# A helical minibinder for a bacterial DUF488 domain-containing protein

Target sequence: MDKIPDHCIKFIITRFPPKWLDISKYPGTFIVKALSPSQTLLLEYKQNNDWDWYMEEFKKEMQGMSMMATLKQLEDALRVGKDICLICYEKDYTRCHRSILGQYFQNKGFQWREL

Starting binder: NREEAVRALLRFARSLAVENNLSPRERERLMRYAERLIENGRHLSPSDLYFAVSIAIRSFADEILEERARQ

The two are predicted to dock like this:
């Protein structure tokens, strides 16, 4: 069920999206794995189930050149009024890197809501 | 205008291919994906199109580089 406004630019931030997901059916939707945890981090988290460790490691990955550049572009877009939706298909959405990204933008003064 | 944004996006994708020394096959893969992204954003304003697609192009180029590093 798609509850996201049609005018919102939609970024899927799941590193391994479901195989049934056909992006061509959703105009204005783009996969952006630069905002996803690395494969190594995800595989290790699956093994140890340590959410606190995962959060801290993802915050370190957020300091990488590619993710920092992407975050800057998102910030600039938000400042000029673009509506951006981050979409996560993680199995446990309450323990998803989306919440870490949401806190990042909230700390910078942007409105953030979980949908 | 949209035509200018499309040209800029394709130029951006080509510059990424050069900057990262992509093989001919990797470059073709990146350029084809860029074309598909542009089509998926066909209803967006030129500003939104460039913003969204440039981010997705760079993200995909990073995937290609990650694959290369694993070989």
């Amino acid at each position: 069920m798609d509850k996201i406004p049609d005018h919102c630019i939609k970024f899927i931030i799941t590193r391994f999206p479901p195989k049934w997901l056909d992006i061509s059916k959703y105009p204005g939707t783009f996969i952006v794995k630069a905002l996803s945890p690395s494969q190594t981090l995800l595989l290790e988290y699956k093994q140890n189930n340590d959410w606190d460790w995962y959060m801290e490691e993802f915050k370190k990955e957020m300091q990488g050149m590619s993710m920092m550049a992407t975050l800057k572009q998102l910030e600039d877009a938000l400042r000029v009024g673009k509506d951006i939706c981050l979409i996560c298909y993680e199995k446990d959405y309450t323990r998803c890197h989306r919440s870490i990204l949401g806190q990042y933008f909230q700390n910078k003064g942007f409105q953030w809501r979980e949908l | 205008n949209r035509e200018e944004a499309v040209r800029a996006l394709l130029r951006f994708a080509r510059s990424l291919a050069v900057e990262n020394n992509l093989s001919p096959r990797e470059r073709e893969r990146l350029m084809r994906y860029a074309e598909r992204l542009i089509e998926n954003g066909r209803h967006l304003s030129p500003s939104d199109l460039y913003f969204a697609v440039s981010i997705a192009i760079r993200s995909f180029a990073d995937e290609i580089l990650e694959e290369r590093a694993r070989q």

The site combined the target's strand residues Ile9, Phe11 and Phe30, a helix bearing Gln73, Leu74 and Ala77, and loops carrying Arg15, Lys33 and Lys82. The binder met it with its second and third helices and their connecting loop. All structures and binding effects here were predicted by computer, not measured. Each mutant was compared with the parent sequence, the best design up to that point.

## 1. p.Asp48Gln/p.Glu63Lys

On the binder's third helix, Asp48 and Glu63 formed salt bridges with target Lys82 and Lys33, respectively. The mutant was a far poorer predicted binder and could not be placed reliably. Neutralizing one acid and reversing the other's charge probably spoiled the match to these lysines.

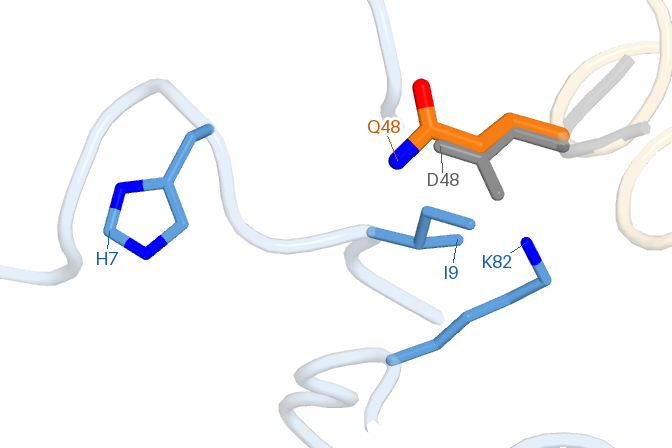
Close-up of p.Asp48Gln with target His7, Ile9 and Lys82, showing the old side chain in gray, the new in orange and target residues in blue. The close-ups each come from a single predicted structure, whose polar contacts are dashed; a bond that most other predictions lack is treated as absent in the text.

## 2. p.Asp48Phe/p.Ser59Val

Asp48 paired with target Lys82, while Ser59, farther along the helix, hydrogen-bonded to the backbone of target Lys33 and Ala34. Predicted binding was much weaker, with no dependable binding geometry. Neither hydrophobic replacement could make those side-chain polar bonds, a plausible cause.

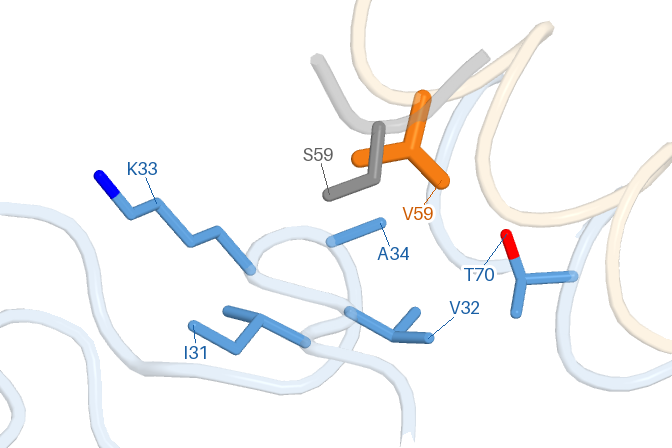
p.Ser59Val with target Val32, Lys33 and Ala34.

## 3. p.Leu44Ala/p.Ala52Leu

Loop residue Leu44 and helical Ala52 both lay against target Phe30, and Ala52 also met Phe11. The mutations were predicted to diminish binding sharply, leaving the complex's arrangement uncertain. Shortening the first may have opened a gap, while enlarging the second may have crowded the strands.

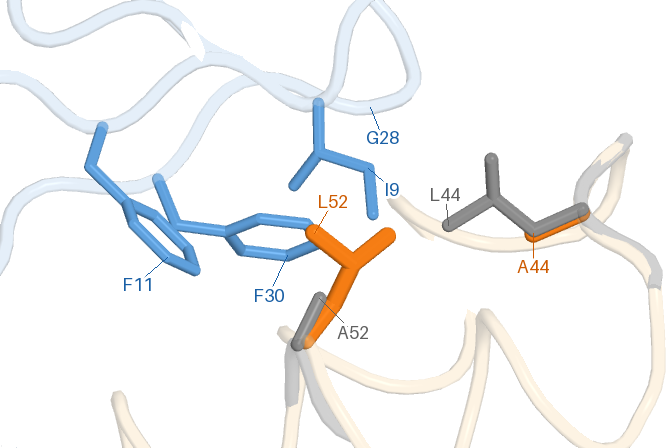
p.Leu44Ala/p.Ala52Leu with target Phe11 and Phe30.

## 4. p.Ala56Trp/p.Arg58Gln

In the third helix, Ala56 rested on target Phe30, and Arg58 hydrogen-bonded to target Thr70 and Gln73. A far poorer predicted binder resulted. Trp56 only grazed target Ile31, Gln58 scarcely reached Gln73, and binder Asn40 lost its bond to target Thr29. The bulky indole may have pried the surfaces apart.

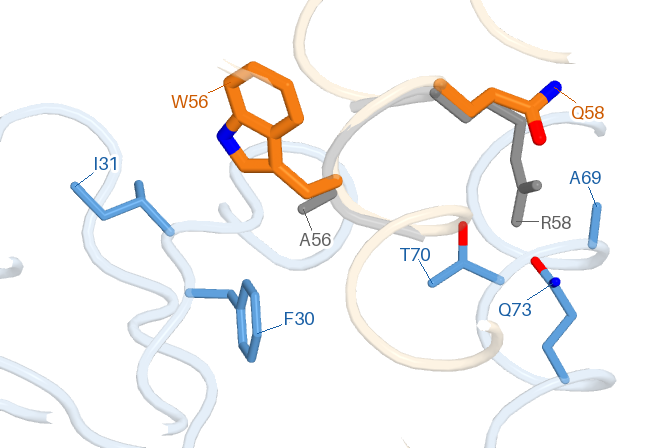
p.Ala56Trp/p.Arg58Gln with target Phe30, Ile31, Thr70 and Gln73.

## 5. p.Phe51Tyr/p.Glu63Leu

Phe51 occupied a largely hydrophobic target pocket lined by Ile9, Phe11, Leu74, Ala77 and Ile84; Glu63 paired with target Lys33. Predicted binding was essentially unchanged, and the parent sequence stayed. Tyr51 shifted toward target Asp76 and Val80, perhaps to keep its hydroxyl unburied, and Leu63 made no lasting contact. New contacts from binder Leu44, Asp48 and Ala52 may have compensated.

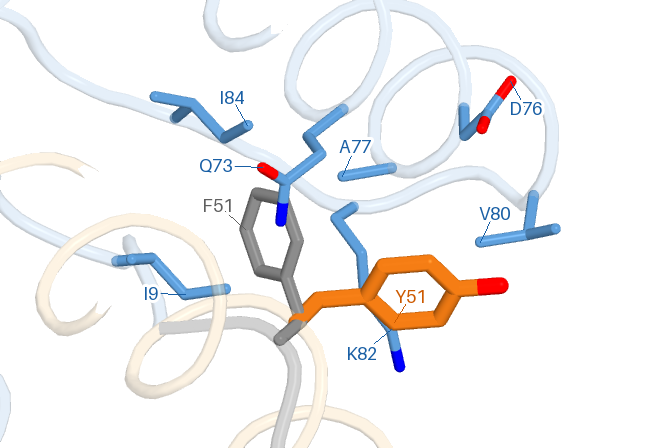
p.Phe51Tyr with target Ile9, Asp76, Ala77, Val80 and Lys82.

## 6. p.Asn40Gln/p.Arg42Asn/p.Glu63Ala/p.Glu66Asp

Asn40, in the second helix, bonded to the target backbone at Tyr26, Gly28 and Thr29. Arg42 brushed target Pro27, while Glu63 and Glu66 paired with target Lys33 and Arg15. Predicted binding was weaker. Gln40 added contacts with target Ile23 and Phe30, but the other replacements disengaged, so the lost salt bridges may have outweighed that gain.

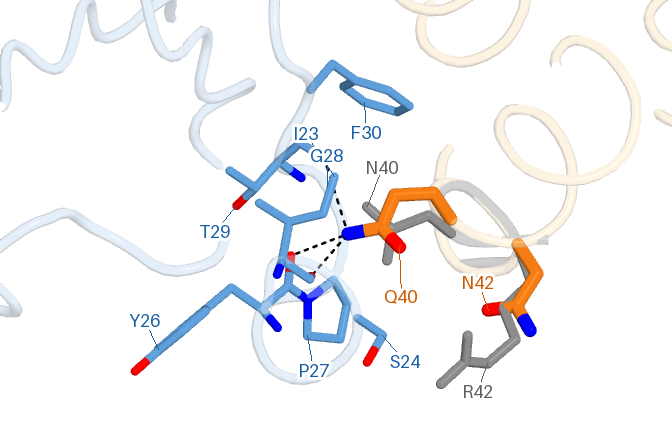
p.Asn40Gln/p.Arg42Asn with target Ile23, Tyr26, Pro27 and Thr29.

## 7. p.Asn40Gln/p.Ile55Val

Asn40 held the target backbone around Tyr26, and third-helix Ile55 touched target Val32 and Gln73. This mutant was a better predicted binder and became the parent sequence. The longer Gln40 again added a hydrogen bond to the target's Ile23 backbone and met Phe30. Val55, though smaller, additionally reached target Phe11 and Leu74, suggesting closer seating. Either mutation could have been responsible.

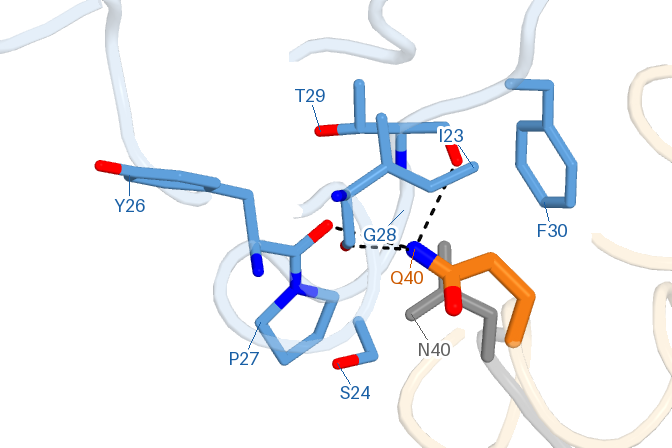
p.Asn40Gln with target Ile23, Tyr26, Thr29 and Phe30.

## 8. p.Phe12Arg/p.Leu37Gln

Phe12, in the first helix, had no stable contact with the target; Leu37, in the second, leaned on target Phe30. The pair was predicted to boost binding and was carried forward. Arg12 remained off the interface and Gln37 still met Phe30, so the contacts did not explain the gain.

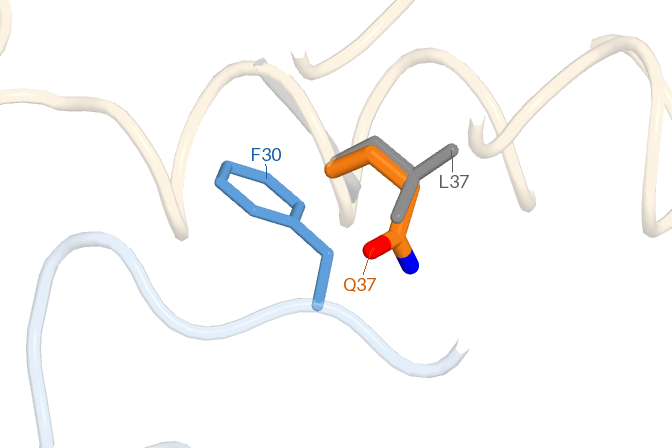
p.Leu37Gln with target Phe30.

## 9. p.Val55Ile/p.Glu63Ser

Val55 contacted target Phe11, Val32, Gln73 and Leu74, and Glu63 paired with target Lys33. Predicted binding weakened. Ile55 missed Leu74, and Ser63 hardly reached Lys33. Because the mutant with Leu63 had held level without that salt bridge, a poorer fit at position 55 plausibly contributed.

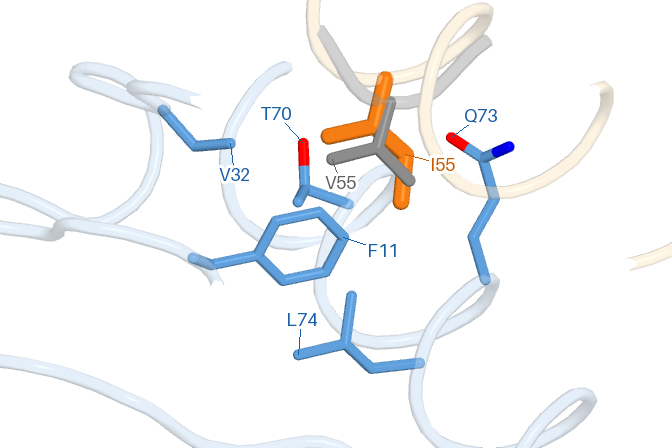
p.Val55Ile with target Phe11, Val32, Gln73 and Leu74.

## 10. p.Leu44Met/p.Glu63Gln

Leu44 touched target Phe30, and Glu63 formed its salt bridge to target Lys33. The mutations left predicted binding about level and were not kept. Flexible Met44 spread across target Ile9, Gly28 and Phe30, while Gln63 touched Lys33 without pairing charges. Gain and loss may have cancelled.

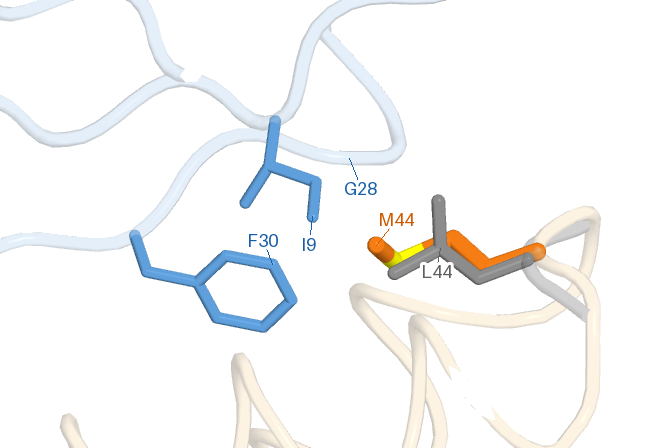
p.Leu44Met with target Ile9, Gly28 and Phe30.

## 11. p.Gln37Val/p.Arg70Tyr

Gln37 lay against target Phe30, and Arg70, near the binder's C-terminus, skimmed target Gln39. The mutant was a poorer predicted binder. Val37 retained Phe30, and Tyr70 lost only a marginal contact, leaving no clear interfacial cause. Valine's low helix propensity was one possibility.

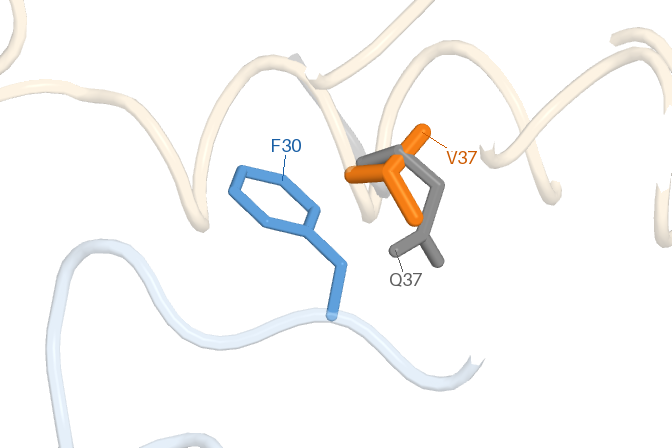
p.Gln37Val with target Phe30.

## 12. p.Ser54Asp/p.Ala56Gln

In the third helix, Ser54 hydrogen-bonded to target Gln73, and Ala56 sat against target Phe30. These mutations were predicted to diminish binding. Both contacts survived, and Gln56 even bonded to the target's Ile31 backbone. However, binder Val53 lost target Phe30, and Val55 lost Val32 and Leu74. As with tryptophan, extra bulk at position 56 may have displaced the helix.

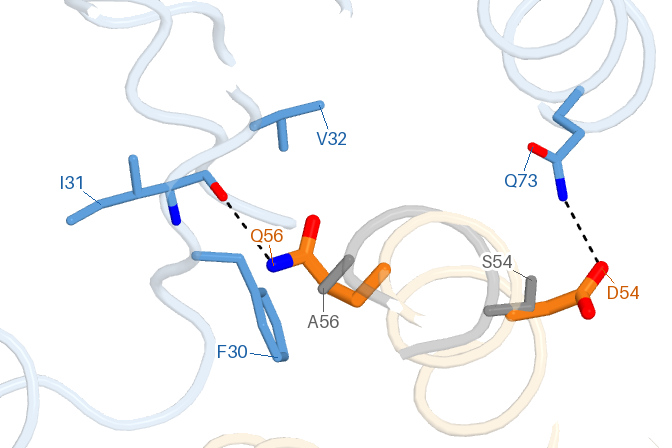
p.Ser54Asp/p.Ala56Gln with target Phe30, Ile31 and Gln73.

## 13. p.Asp48Leu/p.Phe51Val

Asp48 paired with target Lys82 beside the pocket holding Phe51. Predicted binding was much weaker. Leu48 touched Lys82 without a salt bridge, and Val51 reached only target Ile9 and Ala77. Unlike tyrosine, valine probably offered too little surface to replace the ring, although the lost charge could also have mattered.

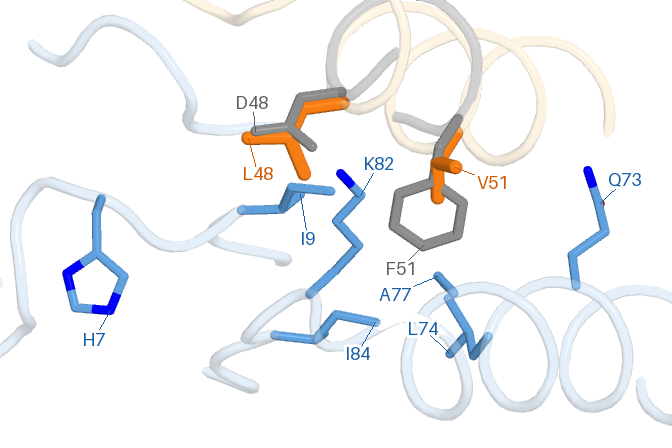
p.Asp48Leu/p.Phe51Val with target Ile9, Leu74, Ala77 and Lys82.

## 14. p.Gln37Phe/p.Leu44Gly

Gln37 and Leu44 both bordered target Phe30. The resulting design was a poorer predicted binder. Phe37 made only glancing contact and Gly44 nothing persistent, so reduced coverage of the target's ring was a likely cause.

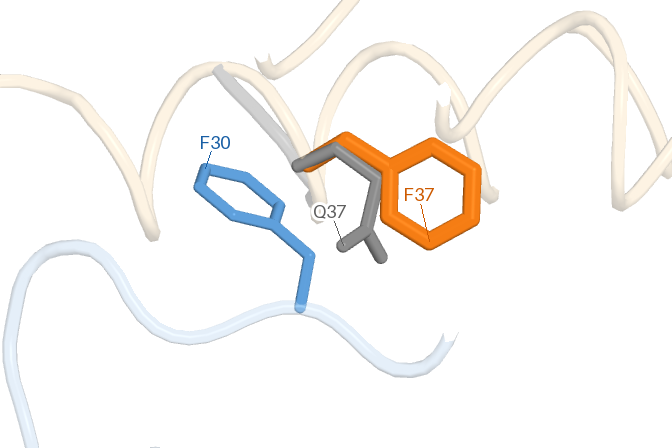
p.Gln37Phe with target Phe30.

## 15. p.Glu3Arg/p.Arg36Gln/p.Leu44Met/p.Asp62Ser

Glu3 and Arg36, in the first and second helices, did not engage the target. Leu44 touched target Phe30, and Asp62 hydrogen-bonded to target Ser66. Predicted binding was stronger, making this the new parent sequence.

Met44 again added target Ile9 and Gly28, Ser62 kept the hydrogen bond, and Arg3 and Gln36 stayed clear. Binder Arg42 settled against target Pro27, and Glu63 switched its salt bridge from target Lys33 to Arg15, replacing Glu66. Methionine's wider coverage may have helped, but its effect was not isolated.

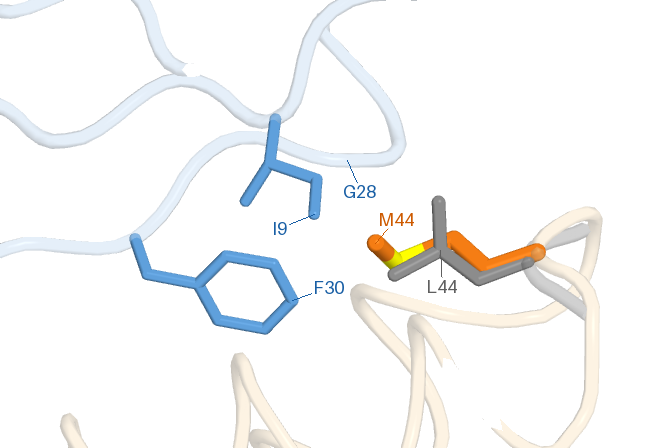
p.Leu44Met with target Ile9, Gly28 and Phe30.

## 16. p.Gln37Leu/p.Gly41Ala/p.Ser59Asp/p.Glu63Gln

Gln37 met target Phe30, which Gly41 just brushed. Ser59 bonded to the target's Lys33 and Ala34 backbone, and Glu63 paired with target Arg15. The combination was predicted to diminish binding greatly.

Leu37 and Ala41 both touched Phe30, Asp59 kept the backbone bonds, and Glu66 took over Arg15. Yet binder Gln40, Arg42 and Val55 lost side-chain packing with target Ile23, Pro27 and Leu74, respectively. Enlarging positions 41 and 59, or confining a charge at 59, may have strained the fit.

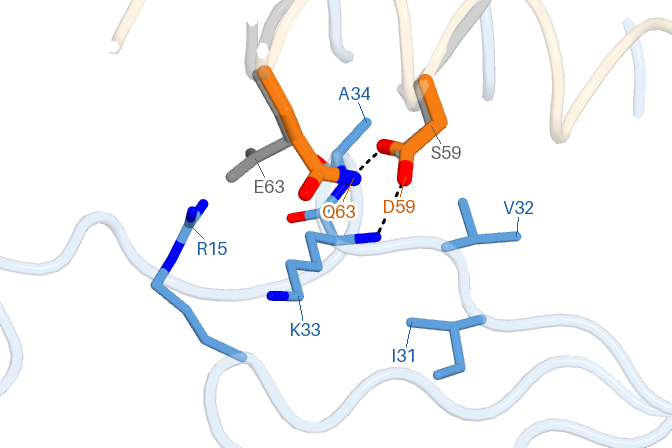
p.Ser59Asp/p.Glu63Gln with target Arg15, Lys33 and Ala34.

## 17. p.Val6Thr/p.Gln37Leu/p.Met44Leu/p.Asp48Ser

First-helix Val6 lay off the interface, and Gln37 touched target Phe30. Met44 spanned target Ile9, Gly28 and Phe30, while Asp48 paired with target Lys82. The mutant proved a poorer predicted binder. Thr6 stayed clear, Leu37 and Leu44 met only Phe30, and Ser48 offered Lys82 a hydrogen bond instead of a salt bridge. Reduced packing and lost charge pairing probably both contributed.

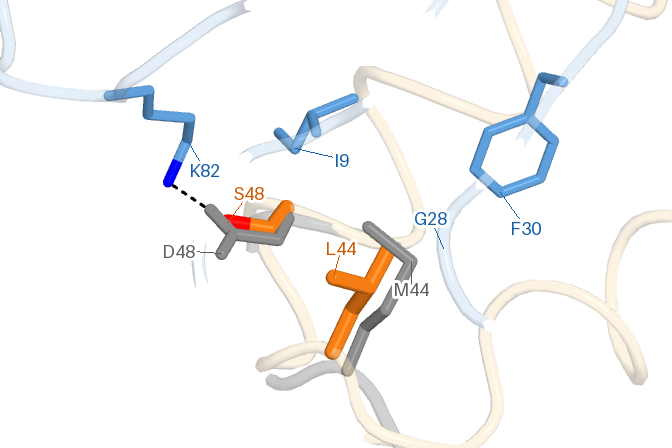
p.Met44Leu/p.Asp48Ser with target Ile9, Gly28, Phe30 and Lys82.

## The final design

Mutant 15, which inherited the mutations of mutants 7 and 8, was the best overall. It was a far better predicted binder than the starting design, with a confidently modelled interface.

Final sequence: NRREAVRALLRRARSLAVENNLSPRERERLMRYAEQQIEQGRHMSPSDLYFAVSVAIRSFASEILEERARQ

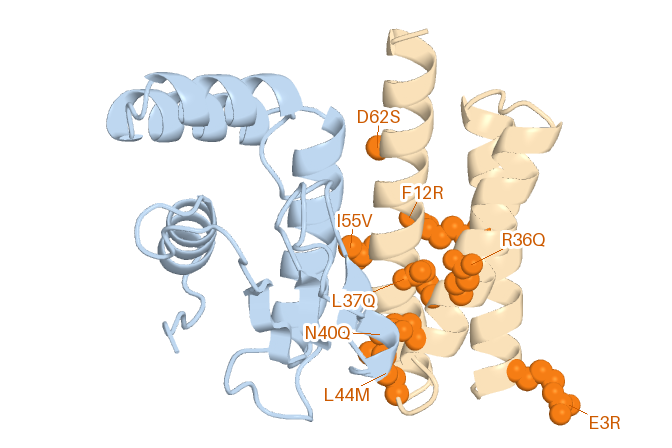
The whole final complex, with the target pale blue, the binder pale orange and side chains differing from the start as orange spheres.

## What the target wants from a binder

Because mutations always came in groups, preferences at individual positions remained inferences. The predictions favored an aromatic residue at binder position 51, with phenylalanine filling the pocket between the target's strands and helix, supported by compact Val55. Around target Phe30, they favored a long hydrophobic side chain at 44, glutamine at 37 and small alanines at 52 and 56.

Among polar contacts, they favored Asp48 opposite target Lys82, and Gln40 and Ser59 for bonding to the target backbone. Glu63 suited the target's basic Arg15 and Lys33, although neutral replacements were sometimes tolerated.

The changes to avoid, by these predictions, were removing the acid at 48, truncating 44 or 51, and enlarging 52, 56 or 59. An added hydrogen bond was no guarantee of stronger predicted binding when neighboring residues lost their packing.